Scientist: The target is a bacterial DUF4440 domain-containing protein, possibly just one domain of it, and the binder is an antibody Fv.

Target sequence: MEPELILEPGLASLLDELRTLEDLYHAAFPDATLADFDRLVAPGFWETGATGRRYSRVFARQVLAQRPGRPDPGTWQTDQHHLQRVSEDVWLLTYRLRQPGRVTRRMTLWRREAGRWQAVYHQGTVVAG

Starting design: VH: QVQLQESGPGLVKPSQTLSLTCSFSGFPFNSLLLFIGWIRQPSGKGLEWLAYINKNNYTFYNPSLKSRLTISKDTSKNQVSLKITSVTAADTAVYFCARLHIEIIQYWGQGTLVTVSS VL: DIQMTQSTSSLSASVGDRVTITCRASQRIDKELAWYQQKPGKAVKLLIYYADKLESGVPSRFSGSGSGTDYTLTISSLQQEDFATYFCQQASISASTFGQGTKLEIK

In silico complex, binder last:
């Protein structure tokens, strides 16, 4: 039985905020600066790619520094967003990402510290057809 | 120093399109976390956000006005522009340019009055 | 949509007074709240962000507090230059909403 994920009343604004940060974090459009990355990505951040490979913060930052920089806005399509509180300042954002040739489910832990949101961990999982 | 300067027509007739331009200086517009946009204040009333845009054309529009709004930028001129179509007397307001860091409005322009009247 | 309510539209006070201005959100906003000062003919100024963080260059007599749905701006000893209209804002990149404003006037 698939879960029925209903957003709790009153979280729509926070969901929109974290969706926006998620898009900016991914540099879904590769024009992000390294300063943007450093502002949005916590020390100690790491991620698991959708096929199971693990990437450190240092590597993710290096990949951003080496990007060609041109966005492809038609390839980043998300839906099925859900947000749940894990603790007072930590929130779990989940969604489905559709890209040409593949669908993945994504999660990001967002932590608010001193009034600033930073990503702590990200994971993708391929949706098997 | 950060400067935001609004430029607008002053007077617009009903049903026409209102065009506003914000010329900015004193900062690089190179961060995805910086947005420039528009907020208005009708006479004797509260503030109402209209639209924001970043360097990558990531845009936000106030849903209540979205069908009438278009925000755009010209990076070579350090300008952000707003168009509001089919204006009525309800669109009479002081229009402010603003610069945001993520969701926080750090800087506001002085505002420009636009009156919609026949 | 979140509604921001400043229940007091006008408040009279004297120089030296301690002044508190309140703002209530229609639902929990988790300190995503800013305060602004508006004077006629002047650019609007940011005073407080994230409910209780003082913006650089803002006098220390200004402070913010609150959580959940209830937030306050406090001026500990009112100065002549502090007579203005004060707005709270639910600070959201996609749904920014403002309170109606509280005009602080000379008694």
């Amino acid at each position: 039985m698939e879960p029925e994920l209903i957003l709790e009343p009153g979280l729509a604004s926070l969901l929109d905020e974290l969706r926006t940060l998620e898009d900016l974090y991914h540099a879904a459009f590769p024009d992000a600066t390294l300063a943007d990355f450093d502002r949005l990505v916590a020390p100690g951040f790491w991620e698991t790619g959708a096929t199971g490979r693990r990437y450190s913060r240092v590597f993710a930052r290096q990949v951003l520094a080496q990007r060609p920089g041109r966005p492809d806005p038609g390839t980043w399509q998300t839906d099925q967003h859900h947000l749940q509180r894990v603790s007072e300042d930590v929130w779990l954002l989940t969604y489905r990402l559709r890209q040409p040739g593949r669908v993945t489910r994504r999660m990001t832990l967002w932590r608010r510290e001193a009034g600033r949101w930073q990503a702590v961990y990200h994971q993708g999982t391929v949706v098997a057809g | 120093q950060v400067q935001l300067q609004e430029s607008g027509p002053g007077l617009v007739k009903p049903s026409q399109t209102l065009s506003l331009t914000c010329s900015f200086s004193g900062f690089p517009f190179n961060s995805l976390l910086l947005f420039i946009g528009w907020i208005r204040q009708p006479s004797g009333k509260g503030l109402e956000w209209l639209a924001y845009i970043n360097k990558n054309n990531y845009t936000f529009y106030n849903p209540s006005l979205k069908s009438r709004l278009t925000i755009s930028k010209d990076t070579s001129k350090n300008q952000v522009s707003l168009k509001i179509t089919s204006v009525t007397a309800a669109d009479t307001a002081v229009y402010f340019c603003a610069r945001l860091h993520i969701e926080i409005i750090q800087y506001w322009g002085q505002g420009t009055l636009v009156t919609v009247s026949s | 949509d979140i509604q921001m309510t400043q229940s007091t539209s006008s408040l009279s006070a004297s120089v030296g007074d301690r002044v508190t201005i309140t703002c209530r959100a229609s639902q929990r906003i988790d300190k995503e709240l800013a305060w602004y000062q508006q004077k006629p003919g002047k650019a609007v100024k940011l005073l407080i962000y994230y409910a209780d963080k003082l913006e650089s260059g803002v006098p220390s007599r200004f402070s913010g507090s609150g959580s959940g749905t209830d937030y306050t701006l406090t001026i500990s000893s009112l100065q002549q230059e502090d007579f203005a209209t004060y707005f709270c804002q639910q600070a959201s990149i996609s749904a920014s909403t403002f309170g109606q404003g509280t005009k602080l006037e000379i008694k």

Where is the site?

Colleague: Mostly on helices, where acidic Asp16, Glu17, Asp23 and Asp36 lie among leucines and arginines, with strands and loops alongside. Numbering is sequential along each chain; H: and L: mark the binder's heavy and light chains, and target residues have no prefix. All structures and effects on binding here are computed predictions, not laboratory measurements. Each step modifies the template, the best design so far.

Scientist: Tell me if L:E32K compromises predicted binding.

Colleague: It doesn't; predicted binding strengthens, and this becomes the template. L:Glu32 only grazes Glu17, a like charge, whereas lysine forms a salt bridge with it. That apparently outweighs losing the bridge between L:Asp30 and Arg85.

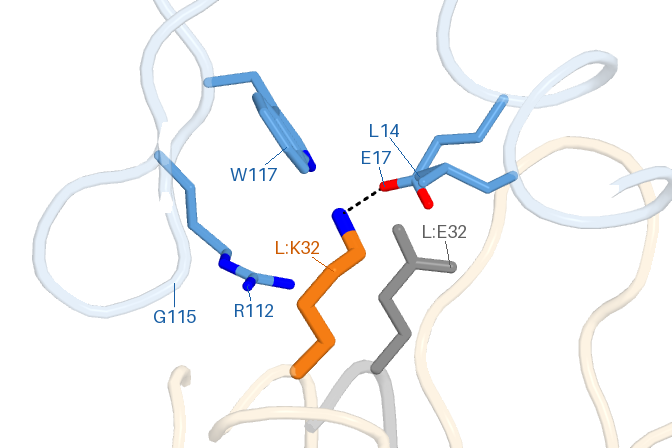
L:E32K near Glu17, Arg112 and Trp117, with the old side chain gray, the new one orange and target residues blue. These views use one predicted model apiece and draw its polar contacts as dashes; the text follows the consensus of the predictions, so the two can differ.

Scientist: With H:Y58R/I104K, would the binder be expected to hold on more firmly?

Colleague: Yes, in the prediction, so both are kept. H:Tyr58 hydrogen-bonds to Asp23; in a shifted pose, arginine makes a salt bridge there and lies against Thr20 and Arg19, despite the latter's positive charge. Position H:104 has no stable contact either way, but this step can't separate the two replacements.

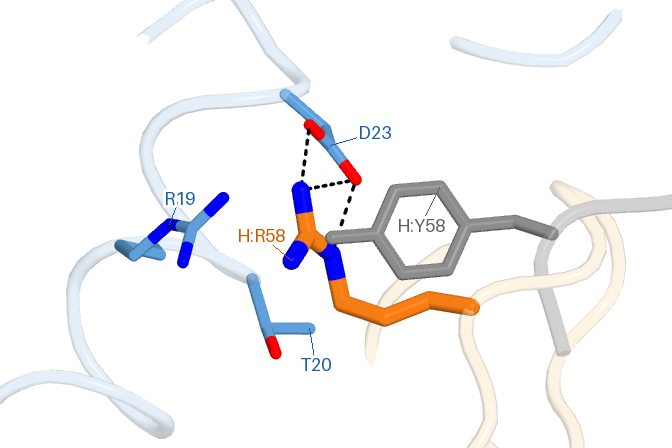
H:Y58R beside Arg19, Thr20 and Asp23.

Scientist: What's your best estimate: does H:R58S strengthen, weaken or preserve computed binding?

Colleague: Weakens it greatly, by this prediction, so the template stands. No reliable pose emerges. Serine is short and neutral, and presumably cannot replace arginine's reach to Asp23.

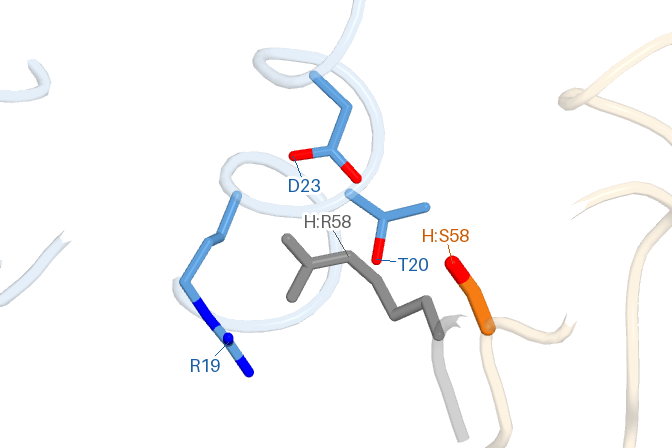
H:R58S with Arg19, Thr20 and Asp23.

Scientist: Is H:N56D/R58Y with L:S92R/S94T predicted to bind weaker than the template, or stronger?

Colleague: Much weaker, as modelled, so it is dropped. The binder sits differently: H:Asp56 pairs with Arg39, H:Tyr58 lies on Leu24, Phe29 and Asp36 without the Asp23 bridge, and the light-chain serines' hydrogen bonds to Ser13 and Asp16 disappear.

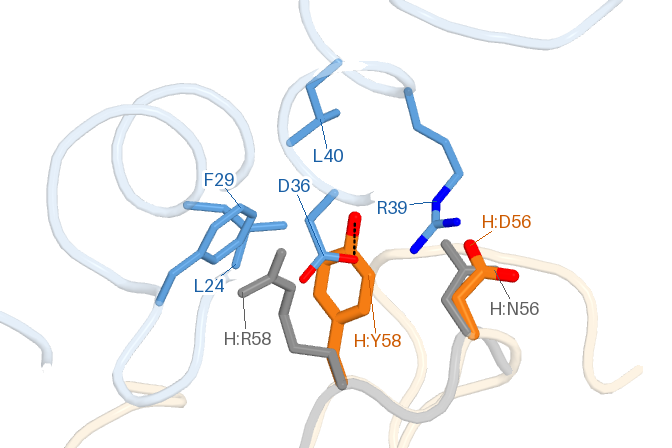
H:N56D/R58Y near Leu24, Phe29, Asp36 and Arg39, with the old binder laid onto the new pose.

Scientist: Going by the predictions, is H:F60N/I102N with L:S94Q worth synthesizing for tighter binding?

Colleague: No, it is predicted to bind far worse. H:Phe60's contact with Asp16 goes, as does H:Ile102's packing against Glu17, Thr20 and Leu21. New hydrogen bonds, H:Asn102 to Arg39 and L:Gln94 to Thr20, seem poor compensation for that and for the lost Ser13 bonds.

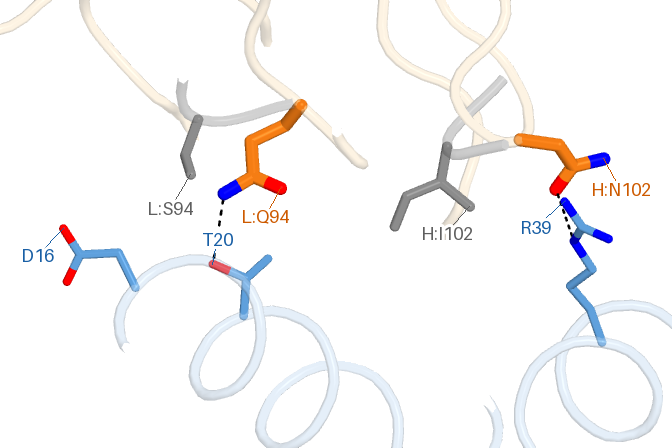
L:S94Q and H:I102N near Asp16, Thr20 and Arg39, with the old binder laid onto the new pose.

Scientist: Tell me if H:S31R/R58K/E103R with L:S92Q compromises modelled binding.

Colleague: Yes, severely, in the prediction, and no pose is trustworthy. The replaced residues include partners of Asp36, Asp23 and Ser13. Lysine keeps the charge at H:58, but whether it would suffice alone is unresolved.

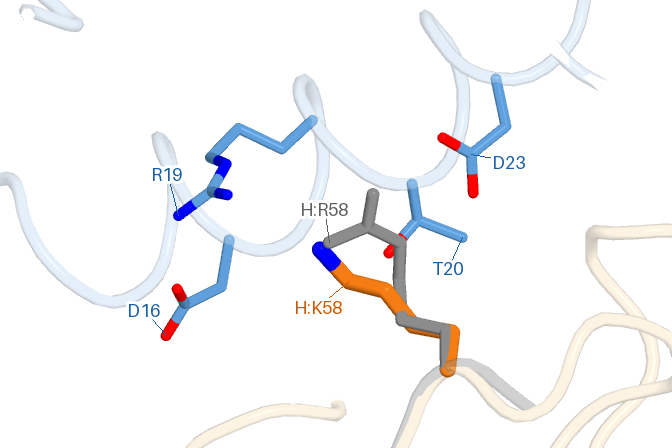
H:R58K near Arg19, Thr20 and Asp23, with the variant laid onto the earlier pose.

Scientist: Would H:P28S/H101D with L:A91P/A95S be expected to grip more firmly?

Colleague: Yes, as modelled, giving a new template. L:Ser95 adds a hydrogen bond to Ser13 that alanine's side chain cannot make, and L:Asp30 regains Arg85. H:Asp101 only brushes Arg39, where histidine packs; L:Pro91 skims Glu17, and H:Ser28 has no lasting contact. The credit belongs to the set.

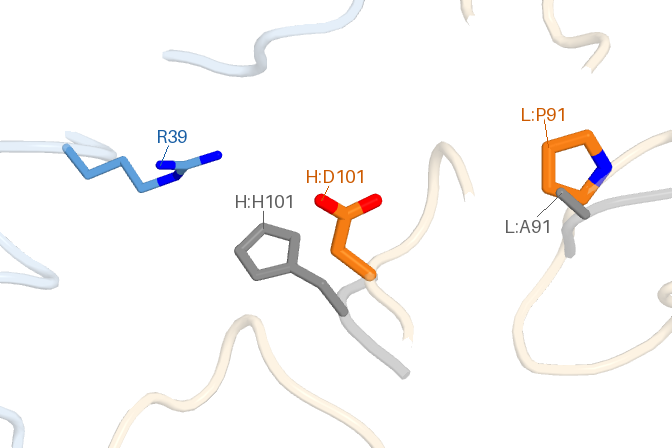
H:H101D and L:A91P, with Arg39.

Scientist: How do you estimate H:R58Y with L:S95A affects binding?

Colleague: It is expected to weaken it sharply, so neither reversion stays. Alanine gives up the Ser13 bond, tyrosine offers Asp23 a hydrogen bond in place of a salt bridge, and the pose shifts. This suggests that at least one of those interactions matters.

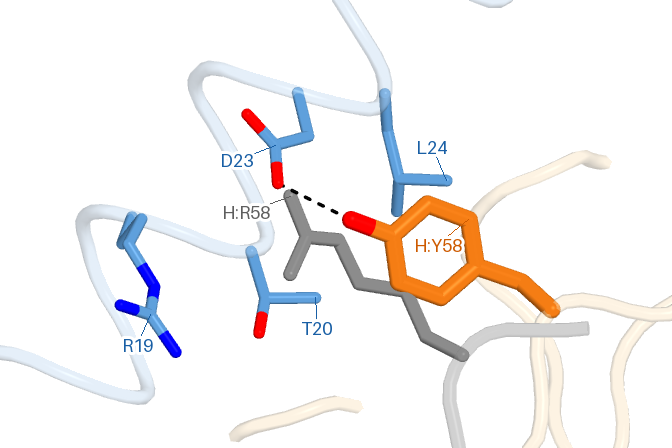
H:R58Y among Arg19, Thr20, Asp23 and Leu24.

Scientist: Would H:F60W/I102V be expected to bind weaker or stronger?

Colleague: Far weaker, by prediction. Tryptophan, though larger, loses phenylalanine's packing against Asp16. Valine, one carbon smaller than isoleucine, loses close contact with Glu17 and Trp117. Shape seems to matter beyond hydrophobicity, and the template stays.

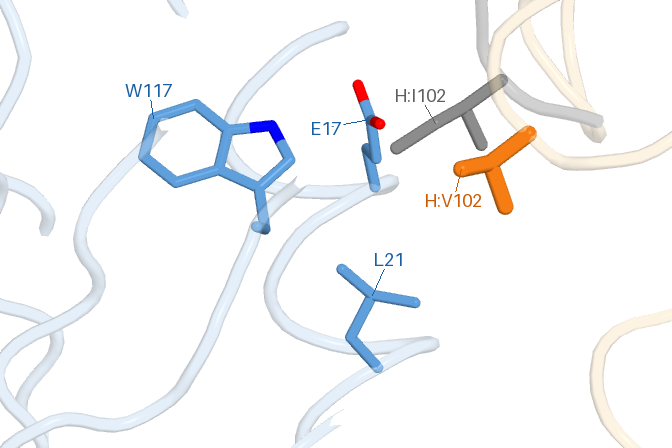
H:I102V near Glu17, Leu21 and Trp117.

Scientist: Is H:K55R/F60L with L:D30S/S95L worth making?

Colleague: No, computed binding is much worse. H:Arg55 gains a salt bridge to Asp31, and H:Leu60 still meets Asp16. But L:Ser30 loses the Arg85 bridge and L:Leu95 rests on Ser13 without a hydrogen bond, which may cost more.

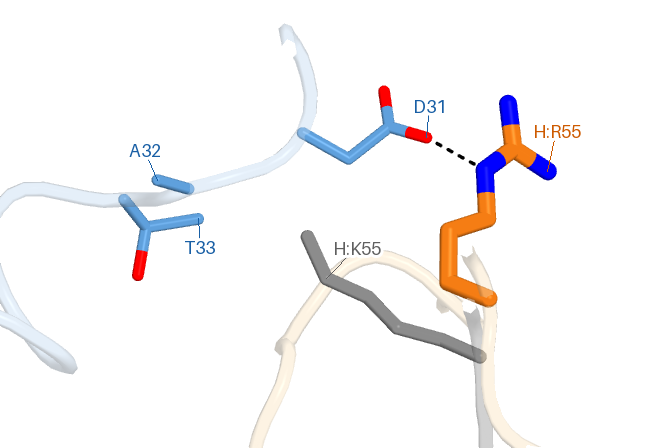
H:K55R beside Asp31, Ala32 and Thr33.

Scientist: Does H:F29L compromise modelled binding?

Colleague: Yes, predicted binding falls, so phenylalanine remains. Neither side chain steadily touches the target, yet L:Ser95 loses its Ser13 bond and H:Arg58 its packing against Asp23. The effect is presumably indirect, perhaps through loop support.

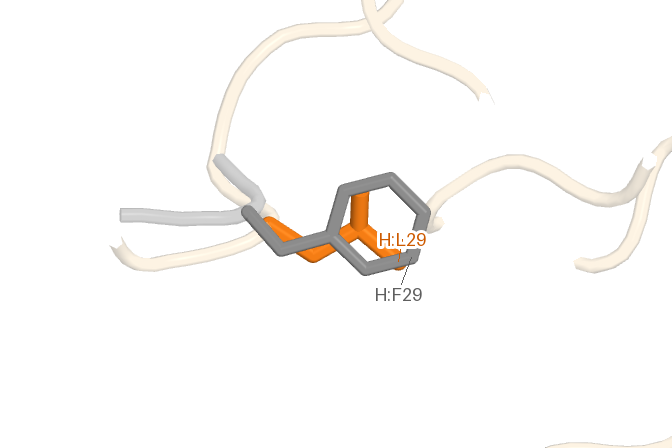
H:F29L, with no target residue near enough to draw.

Scientist: Given H:S31I/I102V with L:S94R, would the predicted hold be firmer?

Colleague: No, far less firm, as modelled. H:Ile31 lacks serine's hydroxyl for Asp36, and H:Val102 makes only glancing contacts. L:Arg94 trades hydrogen bonds with Ser13 and Asp16 for one with Thr20, bringing positive charge near Arg19 in a shifted pose. None is kept.

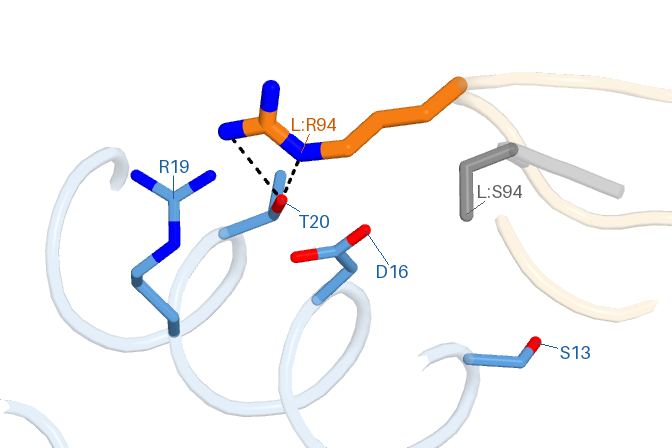
L:S94R among Ser13, Asp16, Arg19 and Thr20.

Scientist: What's your estimate for H:F35H/I36L/Q106L?

Colleague: It strengthens computed binding and becomes the template. The contacts don't explain why: H:His35 touches Thr20 less than phenylalanine does, the other two positions have no stable target contact, and H:Arg58 and H:Ile102 lose some packing.

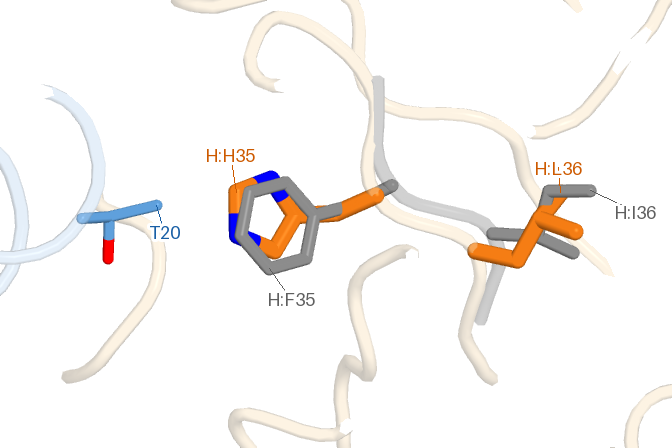
H:F35H/I36L, with Thr20.

Scientist: Would H:N30H/L32A/R58M/E103T make computed binding weaker or stronger?

Colleague: Much weaker is the prediction, with no dependable pose. Alanine probably cannot fill H:Leu32's place against Leu24 and Leu40, while neutral H:Met58 and H:Thr103 cannot keep the salt bridges to Asp23 and Arg112. Any of these could contribute.

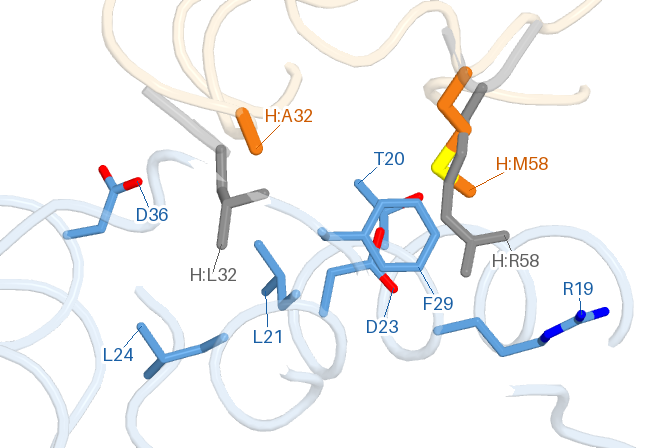
H:L32A/R58M near Asp23, Leu24 and Asp36, with the variant laid onto the earlier pose.

Scientist: Do the predictions make H:K55T worth synthesizing for a tighter hold?

Colleague: Probably not; predicted binding is about the same, so the template stands. Lysine's salt bridge, here with Asp36, gives way to threonine packing against Phe29, which H:Leu32 now also meets. It looks like an even trade.

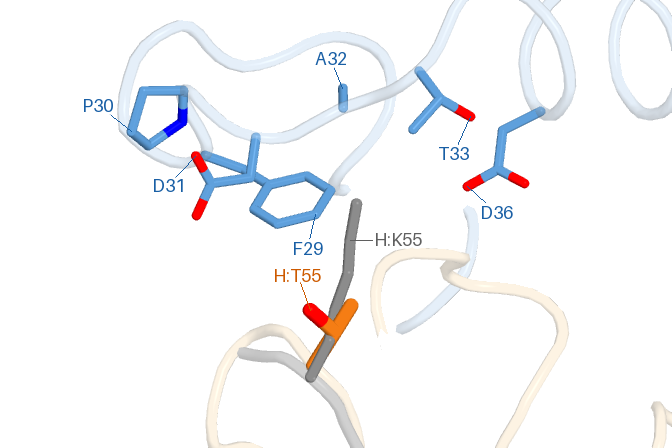
H:K55T near Phe29, Asp31 and Asp36.

Scientist: Tell me if H:L32I/N56K/R58Y compromises predicted binding.

Colleague: Yes, heavily, as modelled. H:Ile32 keeps only Leu24 among leucine's partners, and H:Tyr58 touches Asp23 without a salt bridge. H:Lys56 leaves Phe29 to pair with Asp31, which doesn't rescue the combination.

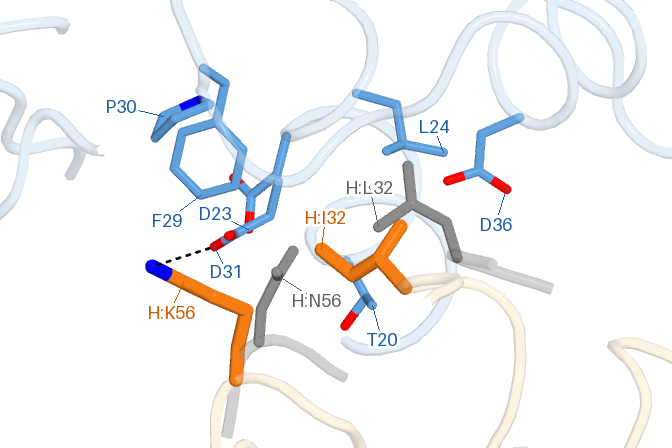
H:L32I/N56K near Leu24, Phe29, Asp31 and Asp36.

Scientist: Is H:N56V with L:Q27Y/D30Y/K53M predicted to hold on more firmly?

Colleague: No, the expected hold is much looser. The tyrosines find new contacts around Glu8, Pro9 and Leu11, and L:Met53 meets Gly115. However, the Arg85 bridge goes, H:Val56 loses Phe29, and the shifted pose lacks the hydrogen bonds from H:Ser31 and H:Leu32 to Asp36.

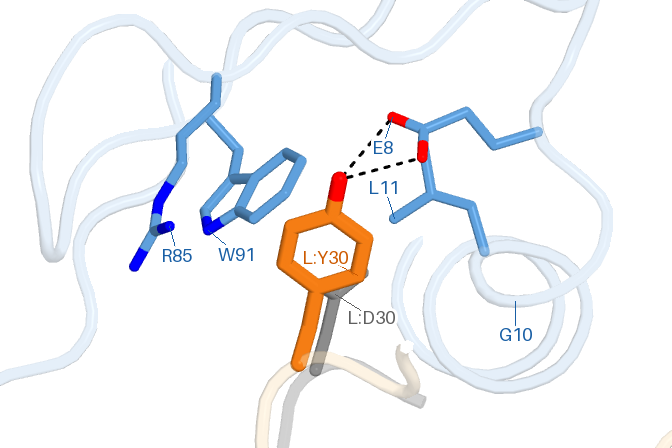
L:D30Y near Glu8, Leu11, Arg85 and Trp91, with the old binder laid onto the new pose.

Scientist: Which design is best overall?

Colleague: The one carrying H:P28S/F35H/I36L/Y58R/H101D/I104K/Q106L and L:E32K/A91P/A95S. It is predicted to bind far better than the start, with a confidently modelled interface.

Final design: VH: QVQLQESGPGLVKPSQTLSLTCSFSGFSFNSLLLHLGWIRQPSGKGLEWLAYINKNNRTFYNPSLKSRLTISKDTSKNQVSLKITSVTAADTAVYFCARLDIEKILYWGQGTLVTVSS VL: DIQMTQSTSSLSASVGDRVTITCRASQRIDKKLAWYQQKPGKAVKLLIYYADKLESGVPSRFSGSGSGTDYTLTISSLQQEDFATYFCQQPSISSSTFGQGTKLEIK

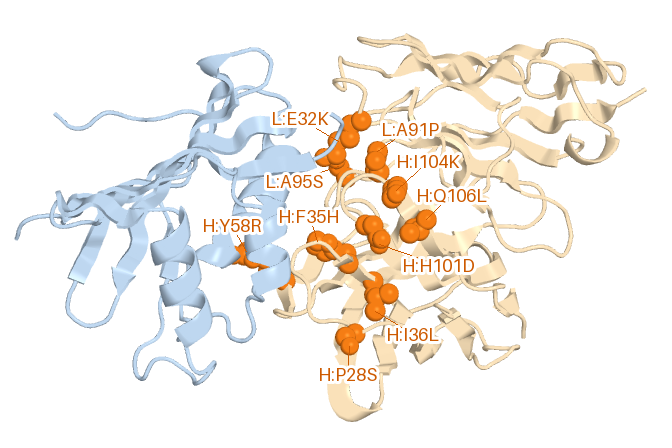
The final complex, target pale blue and binder pale orange, with side chains that differ from the start as orange spheres.

Scientist: So what does this target want from a binder?

Colleague: The predictions favor locally matched charges. Single replacements support H:Arg58 for Asp23 and L:Lys32 for Glu17. The rest is inferred from contacts and combined replacements: acidic L:Asp30 and H:Glu103 for Arg85 and Arg112; small hydroxyl side chains at H:31 for Asp36 and at L:92, L:94 and L:95 around Ser13 and Asp16; and leucines at H:32 and H:33 against the Leu24 and Leu40 patch.

They also favor keeping the hydrophobic H:Phe60, H:Ile102 and even the noncontacting H:Phe29, while H:55 accepts lysine or threonine. They argue against removing the charge at H:58, putting bulky residues in place of those serines, or gaining peripheral contacts at the expense of established salt bridges and hydrogen bonds.